The target was an HTH araC/xylS-type domain-containing protein from Pseudomonas putida: MSLSLQGRLSRSRERLVKRLILDRLASGIEVQALADACYLSRSHFSRAFKRSTGVAPQLWIQQQRIVRARKLLRGSDLSLSQIALECGFCDQAHFCRSFARAVGDTPLGWRAGS

The starting binder was a nanobody (VHH): QVQLVESGGGLVQAGGSLRLSCAASERTTRFLFMGWFRQAPGKEREFVAAIGVFGDRTDYADSVKGRFTISRDNNKNTISLQMNSLKPEDTAVYYCAAGDSGPRSLRGGNADHWGQGTQVTVSS

Computed backbone of the complex, before any changes:
């Protein structure tokens, strides 16, 4: 059974789902494919994930892309276009908008403030 | 790079059984689905069975339902195919496959990684 009594993912399934997502941030992973692997509908999976983690799967994925981008901005010499690609943003413009919305600073501003 | 290696093929009499195994160079929990396909001489490769990463979801071709059972062993980092009540028409090269495609896409042959295959021959 994929769900606990409170409709959460089991701890082992939560950890594996998170790892599957993190390994595929750049290439992307469909929430439907995760749900299928758990033998749940998309809606059931999304609710269970949110109960387990506090946020819906798509928002969680976006948050992790920003976390990875922050690390790459200060921990590497990669260009903004390379970072966008590595984190799974569709292009540099999308990355810059998403980053500014999430962090409150431009990617270059944030890199410089380290 | 992922490598998949099948084993357990061979020659068996009709009505007999074989168990195939597929070992992965990476942990099998890295793929959302793994499965088995087969290709008989002169025919297109066809779907046999699939199993999801959590083991809850299994899918079978109609021609093998009730006779074949797919399973996974995370400790041995393998998936297996137990083939019972074998018939001459089960004769084929059997391939292990893995990827992130859902079960419908996997049934259509959309897998990211393929093994080299193992021969199964069922004599009448």

The site lay mostly on target helices, with a hydrophobic surface (L16, V17, L20, I29, A33, L34, A37, C38) accompanied by charged residues (R13, R19, D23, R24, D36) and the loop residues S2 and Y39. All three CDRs of the nanobody met it. Residues are numbered sequentially along each chain, not by an antibody scheme. Every structure and every effect on binding described here was predicted by computation, not measured. Each mutant was made from the current lead, initially the starting design, and compared with it.

D100S, in CDR3, was predicted to diminish binding sharply. The aspartate had rested against target R24 and formed a salt bridge with it. Serine was probably too short to fill that space, and the mutant could not be placed reliably on the target.

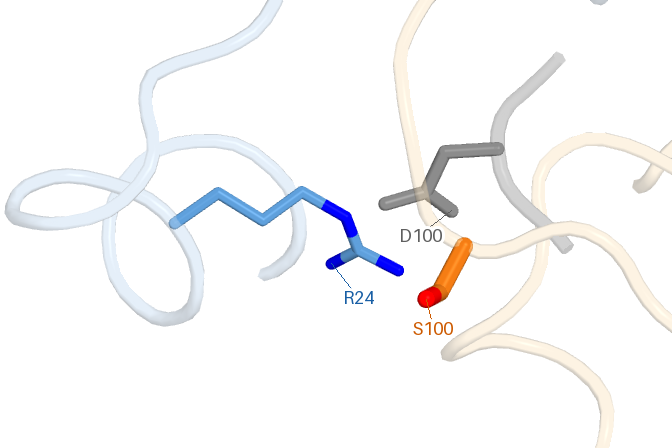
D100S overlaid on the lead's pose, with the old side chain in gray, the new one in orange and target R24 in blue. Here and below, any dashes link polar atoms that lie close in one sampled model; the text follows the consensus of the predictions, so the two can differ.

The CDR1 mutant L32M ranked far lower than the lead. Leucine had sat against target L20, I29 and A33. Methionine is also hydrophobic, but its flexible, unbranched chain may have fitted this patch poorly; its own contacts were uncertain.

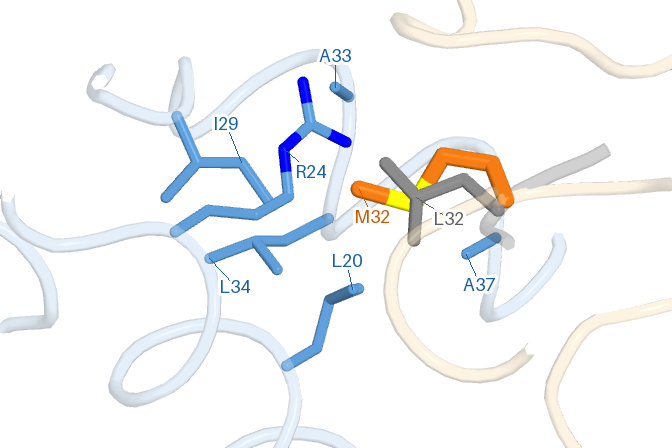
L32M among target L20, R24, I29, A33, L34 and A37.

With D56I, in CDR2, predicted affinity was lower. The aspartate had made a hydrogen bond to target S2 and a salt bridge with R13, and had touched Y39. Isoleucine can form neither polar link, and no dependable pose showed it supplying anything in exchange.

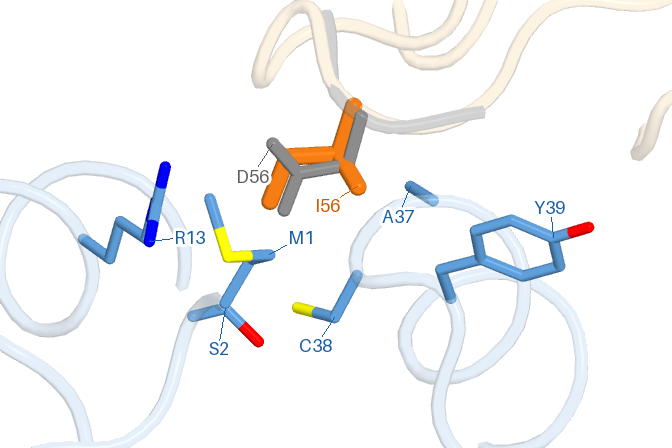
D56I near target S2, R13, C38 and Y39.

F33L made the nanobody much less likely to bind, by the model. The CDR1 phenylalanine had lain across target D36 and A37. The mutant's placement was unclear, but the result suggested that leucine could not replace the broad, flat face of the ring.

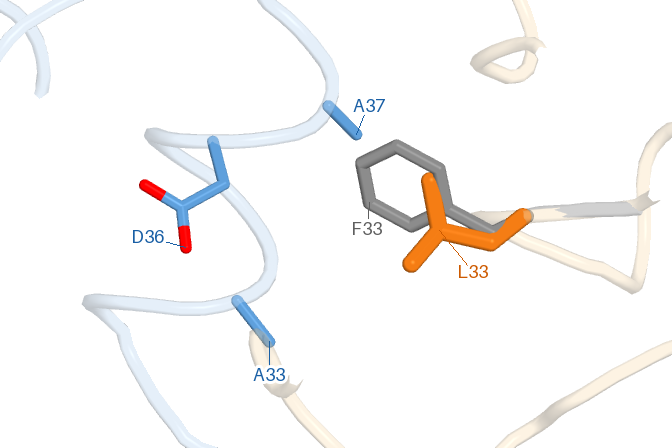
F33L superposed on the lead's pose, with target A33, D36 and A37.

The T29I mutant was expected to be a much weaker binder. This CDR1 threonine had contacted target L16. Although isoleucine might seem a natural partner for a leucine, no reliable complex emerged, perhaps because of the added bulk or the missing hydroxyl.

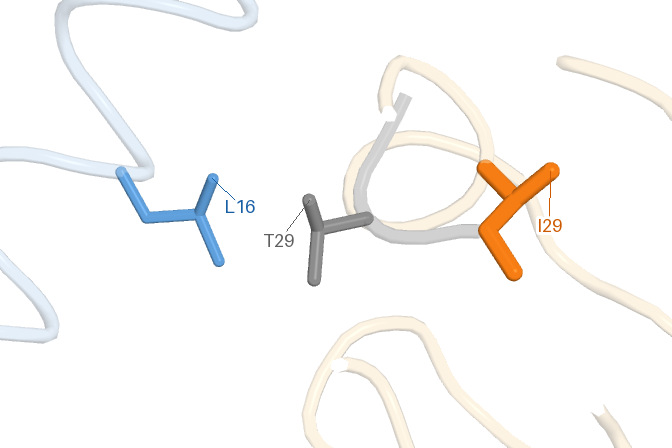
T29I overlaid on the lead's pose beside target L16.

T29G, at the same position, ranked far lower as well. Glycine removed the side chain that had met target L16 and may have loosened the loop, though the pose was too uncertain to tell. Together, the two swaps pointed to a preference for threonine's size and polarity.

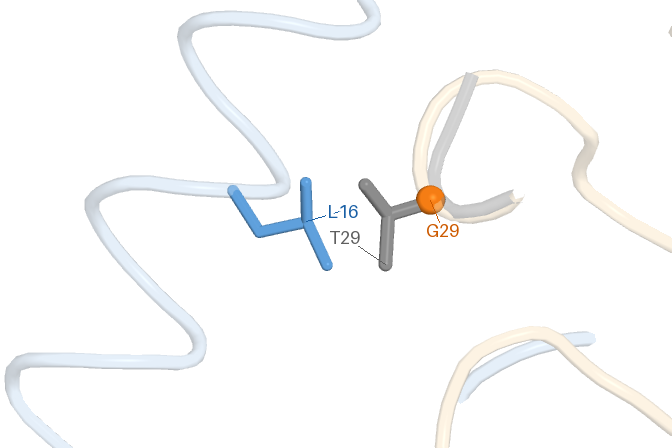
T29G and target L16, shown in the lead's pose.

Predicted affinity fell steeply with V53I in CDR2. Valine had only grazed target L16, L20 and A37, and the mutant had no trustworthy placement. Such light contacts did not explain so large an effect, although the extra carbon may have crowded the loop.

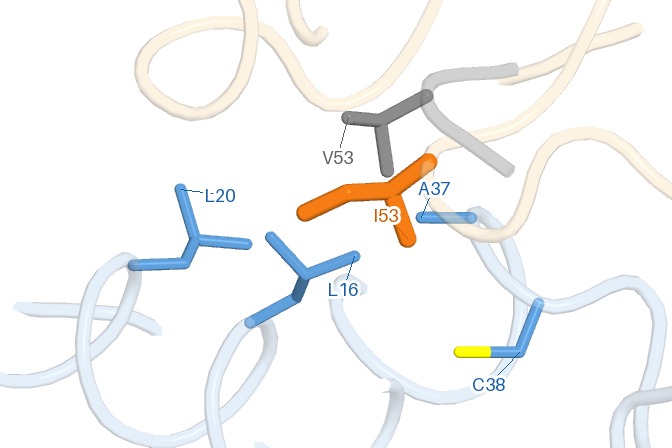
V53I with target L16, L20, A37 and C38.

D100E was much less likely to bind than the lead, according to the model. Glutamate kept the charge that had paired with target R24, yet the binding mode became uncertain. Negative charge alone was evidently insufficient here, and side-chain geometry probably mattered.

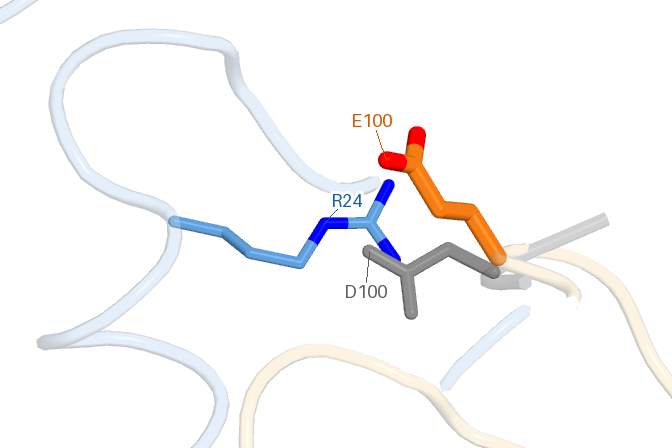
D100E next to target R24.

The swap D56W was predicted to diminish binding greatly. It removed the carboxylate that had engaged target S2 and R13, and no clear arrangement replaced the old one. The large indole ring may have been more than this part of the site could accommodate.

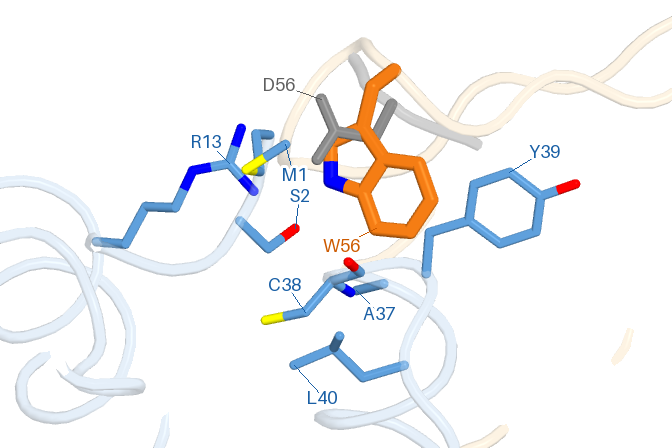
D56W superposed on the lead's pose, with target S2, R13, C38, Y39 and L40.

D56Y also ranked far below the lead. Tyrosine has a hydroxyl but lacks the charge with which aspartate had met target R13, and its contacts could not be assigned. As with tryptophan, aromatic bulk was a plausible cause.

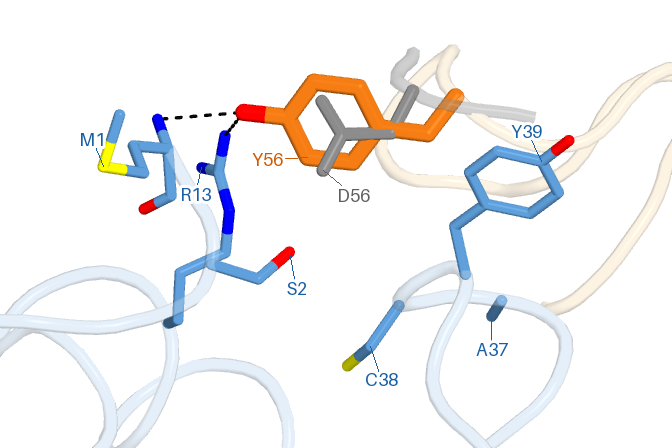
D56Y beside target S2, R13, C38 and Y39.

For G102Y, in CDR3, predicted affinity was much lower. Glycine had just brushed target D36, so lost contact hardly accounted for the result. The mutant gave no settled pose; a ring may have lacked room, or the loop may have needed glycine's backbone freedom.

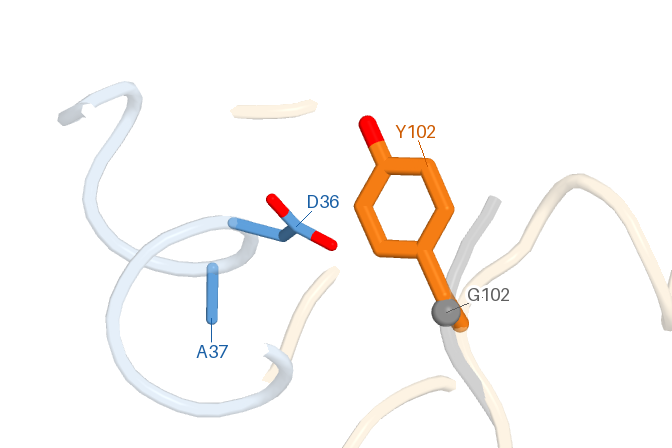
G102Y with target D36 and A37.

L32A was expected to give a weaker binder. A methyl group would cover little of the patch that leucine had occupied on target L20, I29 and A33. With the new pose in doubt, the contacts did not explain why alanine cost less than methionine.

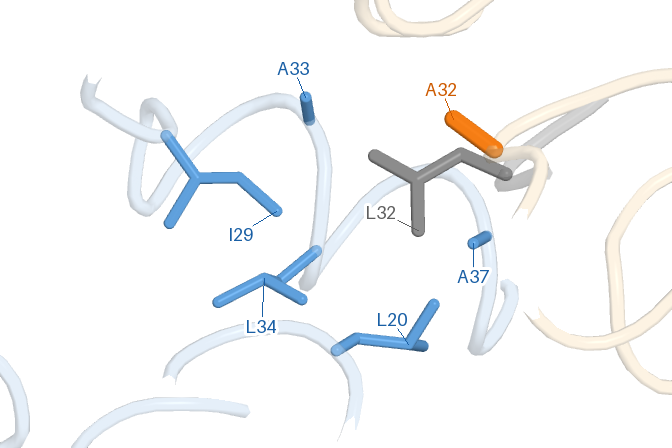
L32A overlaid on the lead's pose, with target L20, I29, A33, L34 and A37.

R27E, in CDR1, left predicted affinity about the same. Arginine had made no consistent contact, whereas glutamate formed a salt bridge with target R19. Binder T29 gained a hydrogen bond to that arginine and binder R57 a salt bridge with target D36, while binder D56 lost contact with target Y39. The new charge pairs may have been worth little in competition with water. The swap was not kept.

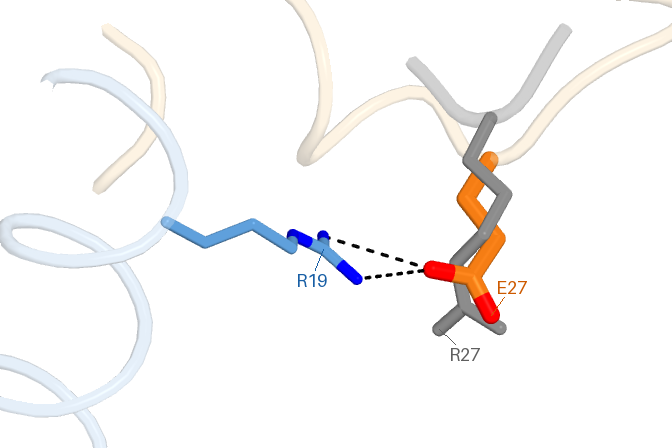
R27E and target R19.

By the model, the CDR1 mutant R30Y was far less likely to bind. The arginine had been linked to target R24 by a backbone hydrogen bond, which a side-chain swap need not break. That contact therefore did not explain the loss, and the mutant offered no reliable structure to inspect.

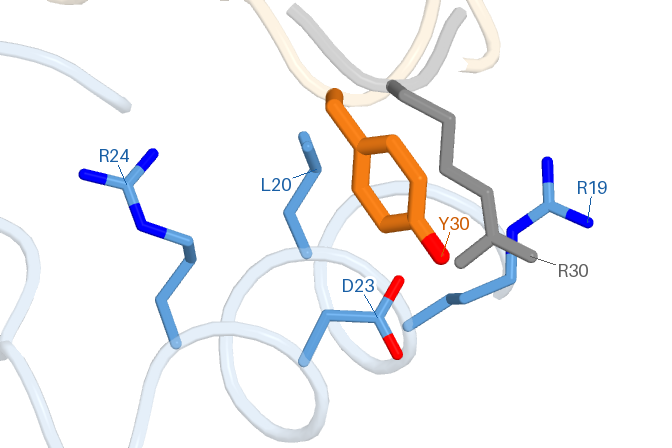
R30Y near target R19, L20, D23 and R24.

D100Y was predicted to boost binding greatly. Tyrosine gave up the salt bridge with target R24 but still lay against that residue, and it also reached target L20 and I29. Covering this hydrophobic surface with a ring probably outweighed the lost charge pair, a trade that neither serine nor glutamate could offer.

Other contacts shifted too. Binder T29 gained a hydrogen bond to target R19, binder L32 exchanged target L20 for A37, and binder R57 settled against target D36. The backbone hydrogen bond between binder R30 and target R24 was lost. This mutant became the current lead.

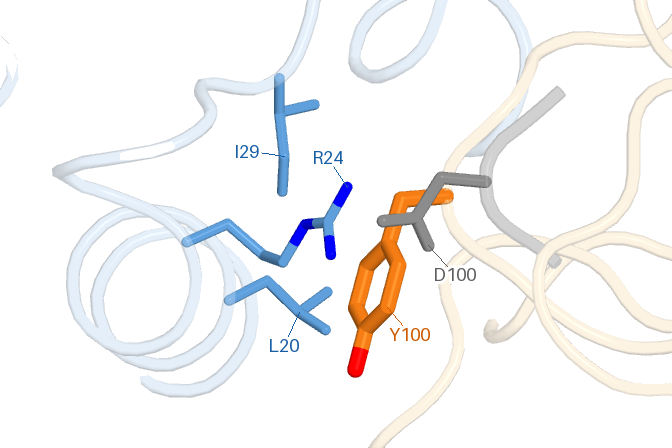
D100Y with target L20, R24 and I29.

L32Q, added to the D100Y lead, ranked far lower. Leucine in that lead had nestled against target A33, L34 and A37. Glutamine could not be located with confidence, but its polar amide would probably be poorly satisfied among those nonpolar side chains.

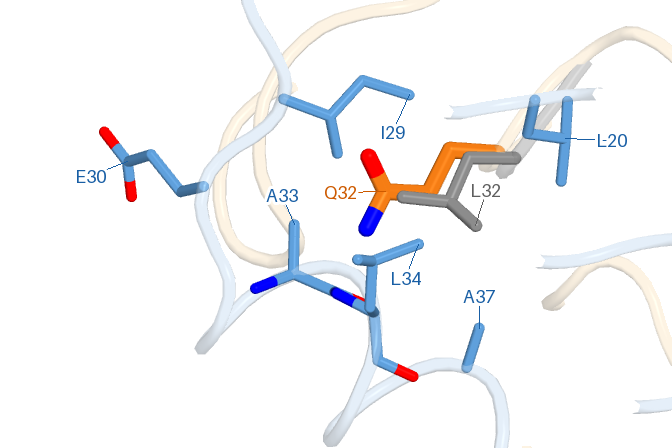
L32Q superposed on the lead's pose, with target L20, I29, A33, L34 and A37.

With D56L, predicted affinity was higher than for the current lead. The hydrogen bond to target S2 and the salt bridge with R13 gave way to packing against target R13 and C38. Leucine may have suited the cysteine and the aliphatic stem of the arginine, being smaller than the aromatics and branching farther from the backbone than isoleucine. Those swaps had been made without Y100, however, so shape was not isolated as the cause. D56L was carried forward with D100Y.

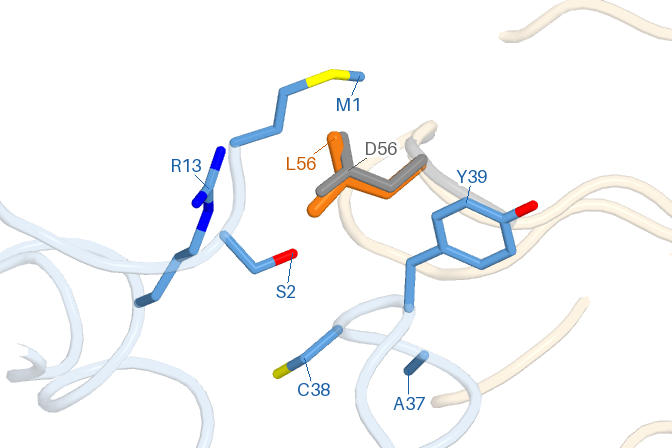
D56L among target S2, R13, C38 and Y39.

On the D56L/D100Y lead, R27E left the ranking essentially unchanged. Glutamate again formed a salt bridge with target R19 where arginine had had no regular partner, while binder V53 lost its contact with target L16. In neither background did the added charge pair bring a clear predicted benefit, and the swap was set aside.

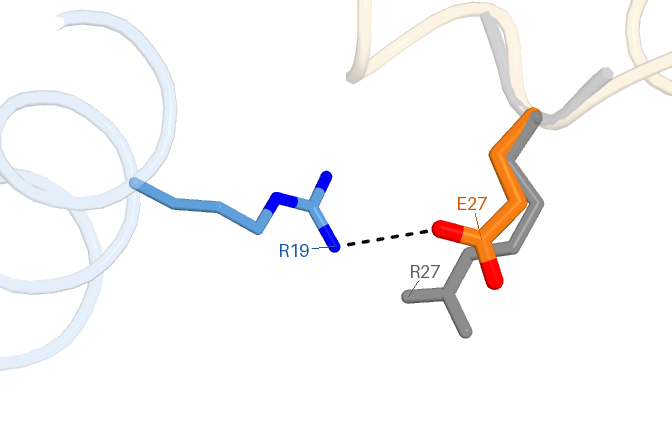
R27E beside target R19.

The best design overall was D56L/D100Y: QVQLVESGGGLVQAGGSLRLSCAASERTTRFLFMGWFRQAPGKEREFVAAIGVFGLRTDYADSVKGRFTISRDNNKNTISLQMNSLKPEDTAVYYCAAGYSGPRSLRGGNADHWGQGTQVTVSS

It ranked far higher than the starting design, and its interface was modelled with confidence. Around the hydrophobic contacts, binder R30, R57 and D112 formed salt bridges with target D23, D36 and R24, respectively. Target R24 thus had an acidic partner as well as the tyrosine ring against it.

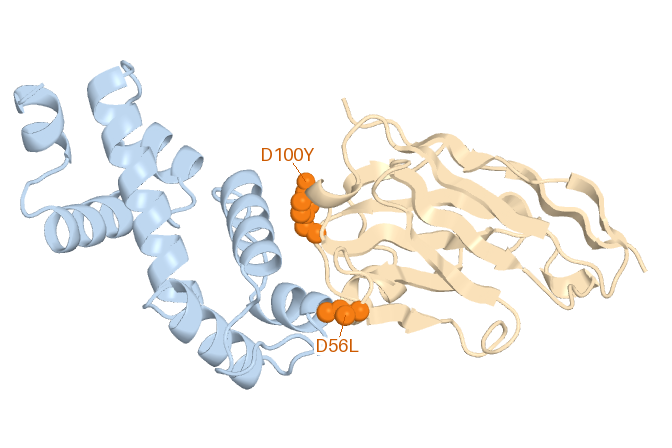
The whole final complex, with the target in pale blue, the binder in pale orange and the D56L and D100Y side chains as orange spheres.

For this target, the predictions favored closely fitted hydrophobic side chains over the helical surface. The clearest preferences were for tyrosine at binder position 100, against target L20, R24 and I29, and, alongside it, leucine at 56, against target R13 and C38. They also favored keeping leucine at 32 on target A33, L34 and A37, phenylalanine at 33 over target D36 and A37, and the small, polar threonine at 29 by target L16 and R19. Binder R30, V53 and G102 each outranked the single alternative tried. Binder F54 spanned target R13, L16, V17, A37 and C38 and appeared central, but like binder R57, P103 and D112 it was never varied.

The predictions disfavored aromatic rings at binder positions 30, 56 and 102, serine or glutamate at 100, and shrinking the side chains at 29, 32 or 33. They also went against isoleucine at 29, 53 and 56 in the starting design, and against methionine or glutamine at 32, so chemical similarity was no guarantee of fit. Salt bridges were a poor guide to predicted affinity: adding one to target R19 made little difference, while both retained swaps replaced one with nonpolar packing.